Substitutions in a nanobody against a bacterial helix-turn-helix protein

The target was a bacterial helix-turn-helix domain-containing protein.

Target sequence: MPANVVTTEDLYFFKEELLQEIKNLFETHGTPKRKWLRSQDVQDLLCISAGTLHNLRDKGILPHSKISGVILYEYEDIVEVIRRNKV

Starting nanobody, numbered sequentially along the chain: QVQLQESGGGLVQAGGSLRLSCTTSGLIDGLIAMSWFRQAPGEEREFVGAIRWIGGETDYADSVKGRFTISRDNAKNTFYLQMNSLKTEDTAVYYCAALTLLPDGNLKRAYYWGQGTQVTVSS

The predicted pose of the binder on its target:
């Protein structure tokens, strides 16, 4: 198993994420932060199985983006799925 | 903000059945799961079961699996715990709890708890 190595690019992305979070803290109340989640994050957050998440994607209920084999979900779309869910 | 009220507790003979209700104070924003917990005197609170808001999957503690069933009635903002084949060991205060996604954008969740309802199973 390869060891985790912190690269210069990792530090740059960390810095940019931190600066964005600091800016968000200084902005006005009520402005939603953009956050991206991966499939495991969504499964943990919503307490759903991988199969249920797959169905949400296939049925077009949960918007997603696929980049280099990684599926990403916007936090706002997840909140909307919760809100619109009916029996 | 979210208010939960349990009802339907009482005294029942071993082998009997009881249905608990958990009524919410309207639509729950951010609901992830509705759960039932129980606590017998002198013991830690114990998970009984849950129903997921998305997908409707249910999950139960081994001690109640096959005997207890959780269901929901969205028209009445009500969740149920059907308890069959009750045993004296099921005697406890039963709580409903709503696991919710907080609206603060930080991916945090919180439980909101009901007041509890007593279930007593006599032999």

All structures and binding effects described here were predicted by computation, not measured in a laboratory.

The first design put glutamate in place of the binder's Met34 and proline in place of Arg109, and ranked far lower than the start. Met34 had made no steady target contact, but Arg109, in CDR3, had hydrogen-bonded to the backbone of target Asp44 and Leu45 and rested against Leu45. Proline cannot donate such bonds, though either substitution could explain why no reliable complex was modelled.

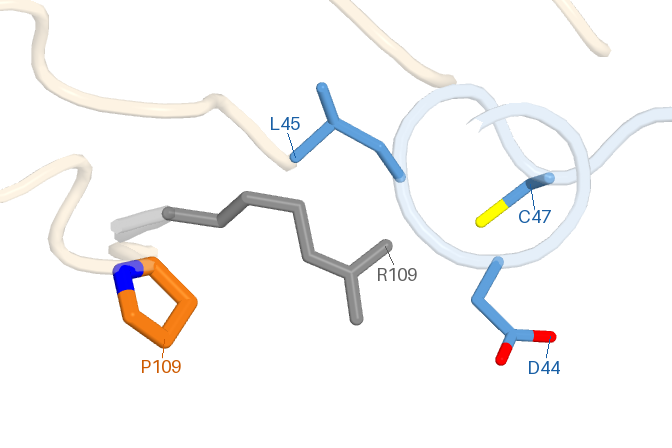
Proline in place of Arg109, overlaid on the earlier pose near Asp44, Leu45 and Cys47, with the old side chain gray, the new one orange and target residues blue. Throughout, dashed lines are the polar contacts of just the one model drawn; some don't hold up in repeat predictions, and the text doesn't count them.

Tyrosine in place of Arg109, on its own, was predicted to be very damaging. The binding mode became uncertain, suggesting that a rigid, neutral ring could not replace a flexible cation at the backbone carbonyls of target Asp44 and Leu45.

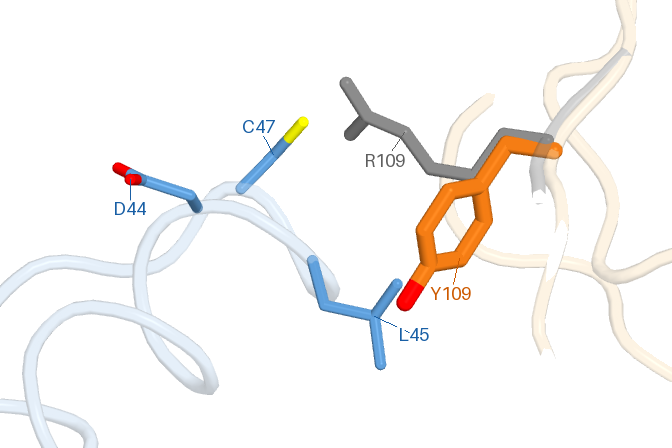
Tyrosine in place of Arg109, overlaid on the earlier pose near target Asp44, Leu45 and Cys47.

Leucine in place of Gly30, in CDR1, was predicted to strengthen binding. Glycine had only grazed target Ile82, whereas leucine packed against Ile82 and Arg83, and the binder's Asp29 gained a salt bridge to Arg83. Binder Trp53 and Leu101 lost their packing on Ile82, but the added nonpolar cover and charge pair apparently outweighed this. It became the best design so far.

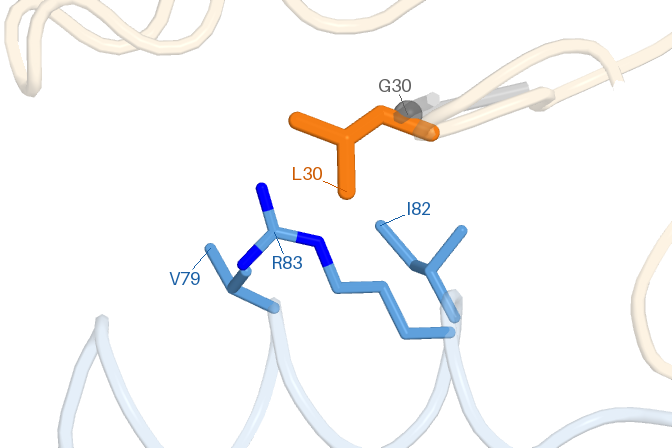
Leucine in place of Gly30, with target Val79, Ile82 and Arg83.

With Leu30 retained, asparagine in place of Arg109 brought a large predicted loss, and no dependable pose emerged. Asparagine can donate hydrogen bonds, but it was probably too short to reach the target backbone at Asp44 and Leu45, and it lacks arginine's charge.

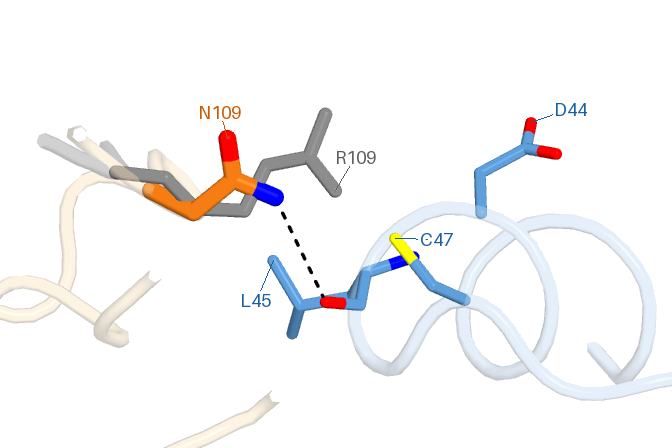
Asparagine in place of Arg109, with target Asp44, Leu45 and Cys47.

A design with lysine in place of Arg109 and arginine in place of Ala110 ranked higher and became the best so far. Lysine preserved both backbone hydrogen bonds and the packing on target Leu45, consistent with a need for a long, positive donor. Position 110 made no steady contact before or after, and binder Leu107 lost its packing on target Leu37. The contacts did not explain the gain, and both substitutions were carried forward.

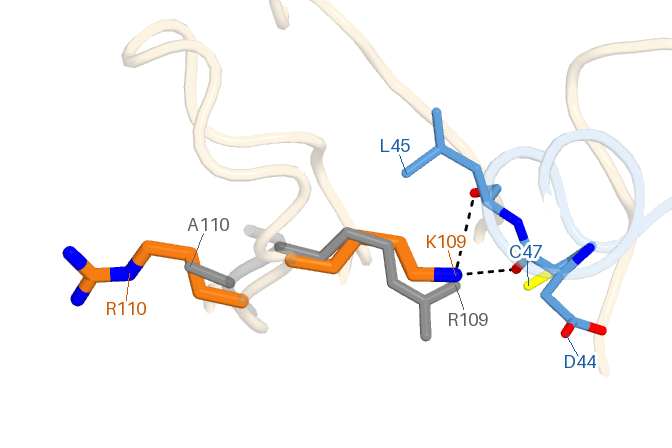
Lysine in place of Arg109 and arginine in place of Ala110, with target Asp44, Leu45 and Cys47.

Asparagine in place of Asp29, together with tryptophan in place of Ile32, was predicted to weaken binding greatly. The complex could not be modelled with confidence. Asparagine removed the charge that had paired with target Arg83, while tryptophan may have been too bulky where isoleucine had lain against target Leu46 and Cys47.

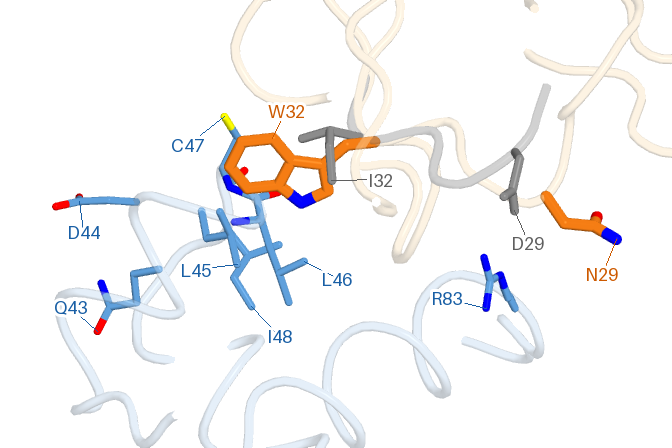
Tryptophan in place of Ile32 and asparagine in place of Asp29, overlaid on the earlier pose near target residues Gln43 to Ile48 and Arg83.

Isoleucine in place of Leu30 ranked far lower and left the nanobody without a convincing placement. The two residues are equal in size and similarly hydrophobic, so shape was the likely cause. Isoleucine branches closer to the backbone, which may have disturbed the loop or spoiled the fit against target Ile82 and Arg83.

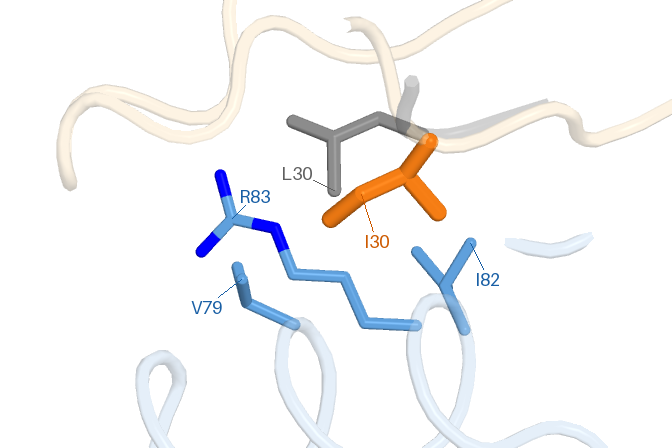
Isoleucine in place of Leu30, overlaid on the earlier pose near target Val79, Ile82 and Arg83.

Tyrosine in place of Asp29 and serine in place of Ile32 together gave a large predicted loss, with no trustworthy structure. Tyrosine could not form the salt bridge to target Arg83, and small, polar serine offered little cover for Leu46 and Cys47. Their separate effects remained unknown.

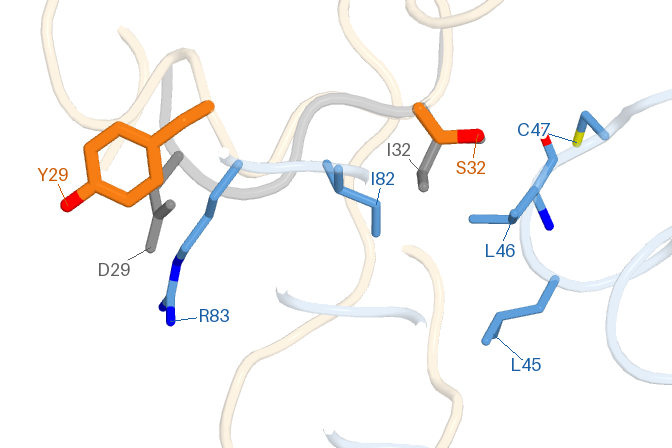
Serine in place of Ile32 and tyrosine in place of Asp29, overlaid on the earlier pose near target Leu45, Leu46, Cys47, Ile82 and Arg83.

Methionine in place of Leu31, with glycine in place of Ile32, was predicted to be highly damaging. The pose was unresolved even though Asp29 remained. Leu31 had only brushed target Ile82, so removing the side chain that covered Leu46 and Cys47 was the more plausible cause, although it was not tested alone.

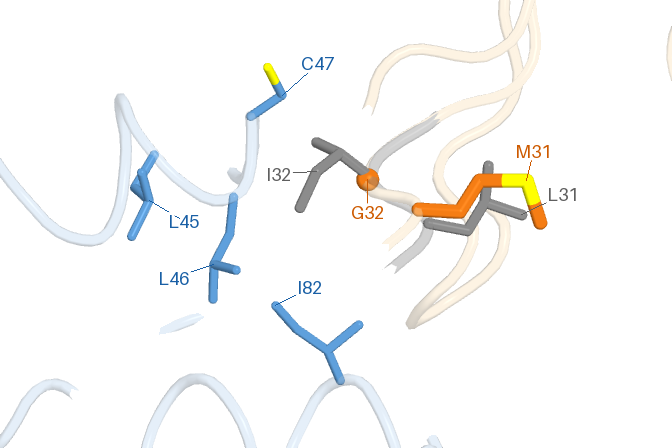
Glycine in place of Ile32 and methionine in place of Leu31, overlaid on the earlier pose near target Leu45, Leu46, Cys47 and Ile82.

Aspartate in place of Leu102, in CDR3, ranked far lower. Both residues made only marginal contact with target Tyr75, and binder Leu30 even gained packing on Val79, so the contacts did not account for the loss. A charge may have been unsuitable beside the loop's hydrophobic contact residues.

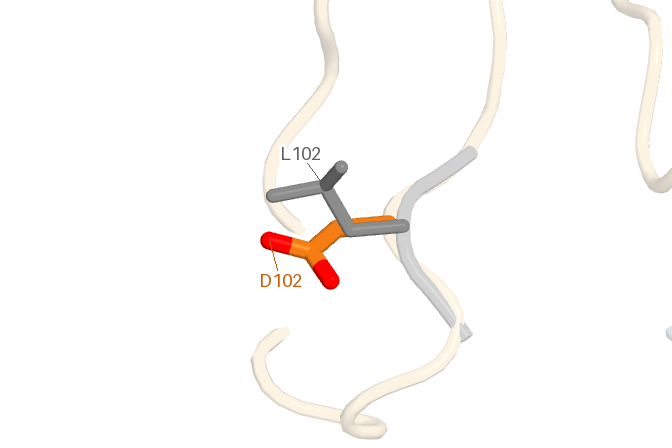
Aspartate in place of Leu102, with no target residue near enough to be drawn.

Arginine in place of Leu101 and alanine in place of Leu107 were predicted to weaken binding sharply. Both leucines had packed against target Leu45 and Tyr75, and without them no reliable pose was found. One substitution brought charge to a largely nonpolar patch and the other removed bulk from it, and either could have been costly.

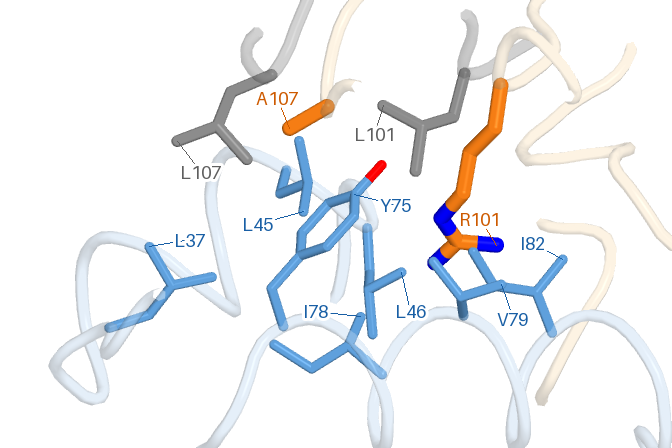
Arginine in place of Leu101 and alanine in place of Leu107, overlaid on the earlier pose near target residues including Leu37, Leu45, Tyr75 and Ile82.

Valine in place of Thr100, with serine in place of Asn106, was predicted to be advantageous, and this became the best design so far. Neither new CDR3 residue contacted the target steadily, and the faint contact of Asn106 with target Lys35 disappeared. The benefit may have come from the loop's own conformation, since the contacts offered no explanation.

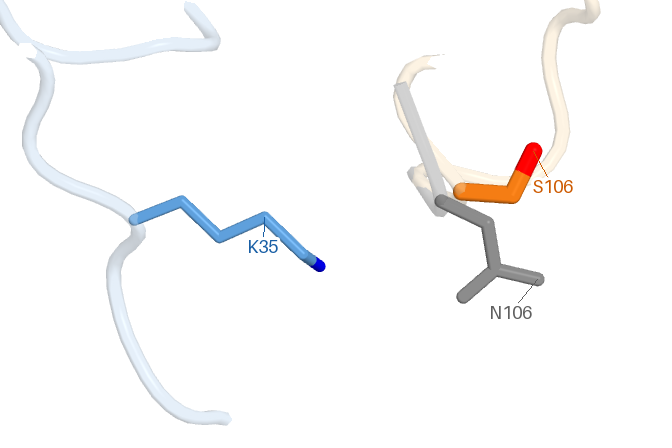
Serine in place of Asn106, with target Lys35.

Aspartate in place of Leu102, now combined with asparagine in place of Ser106, ranked lower. Position 102 still only skimmed target Tyr75, position 106 had no steady contact, and the binder's framework Lys76 gained packing on target Val87. These contacts left the loss unexplained, though it agreed with the earlier result for Asp102 alone.

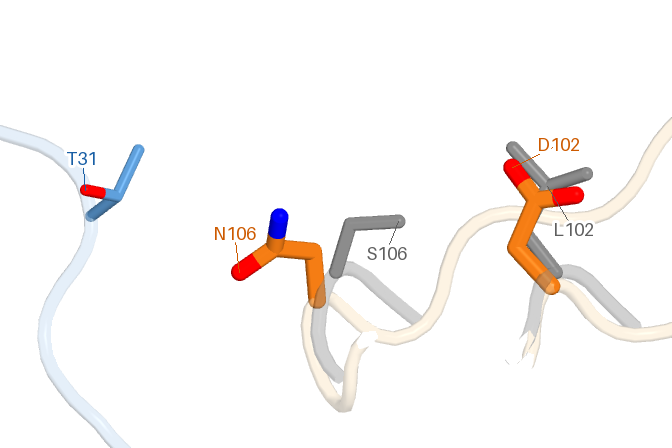
Aspartate in place of Leu102 and asparagine in place of Ser106, with the earlier binder overlaid on the new pose near target Thr31.

Glycine in place of Leu30 and isoleucine in place of Leu107 produced a large predicted loss and an uncertain binding mode. Glycine gave up the packing on target Ile82 and Arg83 that had accompanied an earlier gain. Isoleucine may also have fitted Leu45 and Tyr75 less well, but its effect was not isolated.

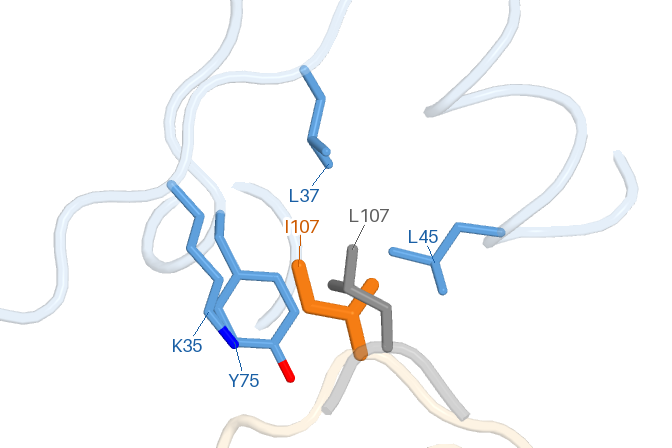
Isoleucine in place of Leu107, with target Lys35, Leu37, Leu45 and Tyr75.

Arginine in place of Leu30, with glycine in place of Trp53 in CDR2, ranked far lower. Arginine hydrogen-bonded to target Tyr75 and packed on Val79, but left the Ile82 contact and brought positive charge close to Arg83. Trp53 had donated a hydrogen bond to the backbone of target Ile82, packed on Asn85 and bonded to it through its own backbone, whereas glycine scarcely reached Asn85. Binder Glu57 also lost a hydrogen bond to the backbone of target Ser49. New packing of binder Ile54 on Leu46 and Ile82 evidently did not compensate.

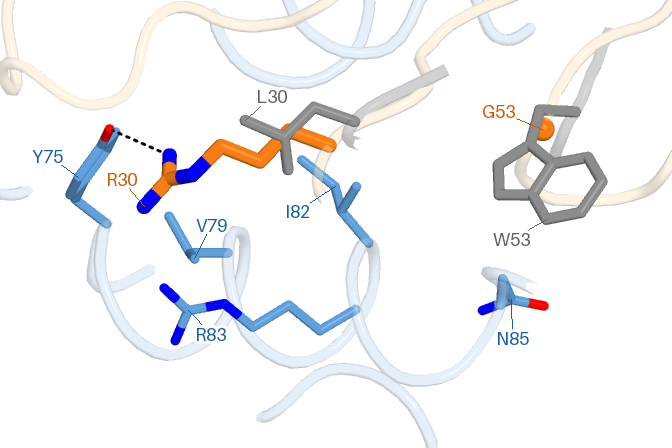
Arginine in place of Leu30 and glycine in place of Trp53, with target Tyr75, Val79, Ile82, Arg83 and Asn85.

Tyrosine in place of Leu30 and leucine in place of Trp53 were predicted to be very damaging. Tyrosine packed on target Val79 instead of Ile82 and Arg83. Leucine, lacking tryptophan's ring and its NH donor, made neither hydrogen bond and only grazed Asn85 and Val87. Binder Ile54 again gained contact with Leu46 and Ile82, but hydrophobic bulk alone appeared unable to replace the original pair.

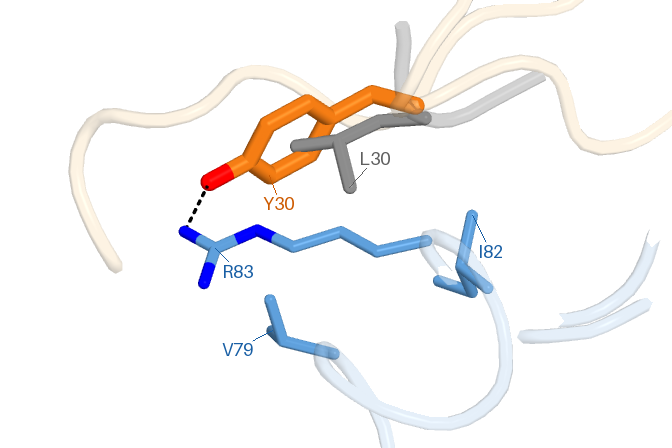
Tyrosine in place of Leu30, with target Val79, Ile82 and Arg83.

The best design overall carried Leu30, Val100, Ser106, Lys109 and Arg110. It ranked far higher than the start, and its interface was predicted with confidence.

Final sequence: QVQLQESGGGLVQAGGSLRLSCTTSGLIDLLIAMSWFRQAPGEEREFVGAIRWIGGETDYADSVKGRFTISRDNAKNTFYLQMNSLKTEDTAVYYCAALVLLPDGSLKKRYYWGQGTQVTVSS

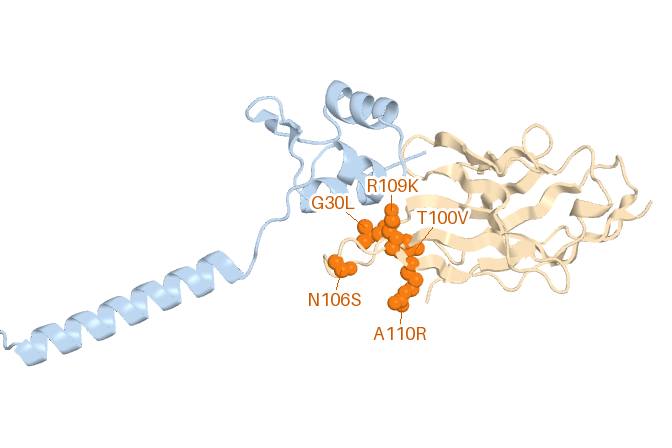
The final complex, with the target pale blue, the binder pale orange and side chains that differ from the start as orange spheres.

The predictions favored a binder that covered this target's nonpolar surface with well-fitted aliphatic side chains. Leu30 lay against target Ile82 and Arg83, Ile32 against Leu46, Cys47 and Ile82, and Ile54 against Ile48, Leu56, Val81 and Asn85. Leu101 and Leu107 covered Leu45, with Leu107 also reaching Tyr75.

They also favored donors able to reach the target's backbone: lysine or arginine at binder position 109 for Asp44 and Leu45, Arg52 for Cys47, and Trp53 for Ile82. An acidic residue at 29 paired with target Arg83. Binder Glu57 hydrogen-bonded to Ser49 and Thr52, the backbone of Gly105 bonded to Lys35, and Asn74 rested on Val87, although these three binder positions, like 52 and 54, were never varied.

The clearest things to avoid, by prediction, were tyrosine or asparagine at 109, isoleucine at 30 and aspartate at 102, each damaging on its own. Replacing Asp29, Ile32, Trp53, Leu101 or Leu107 was also disfavored, though only ever in combination with another substitution.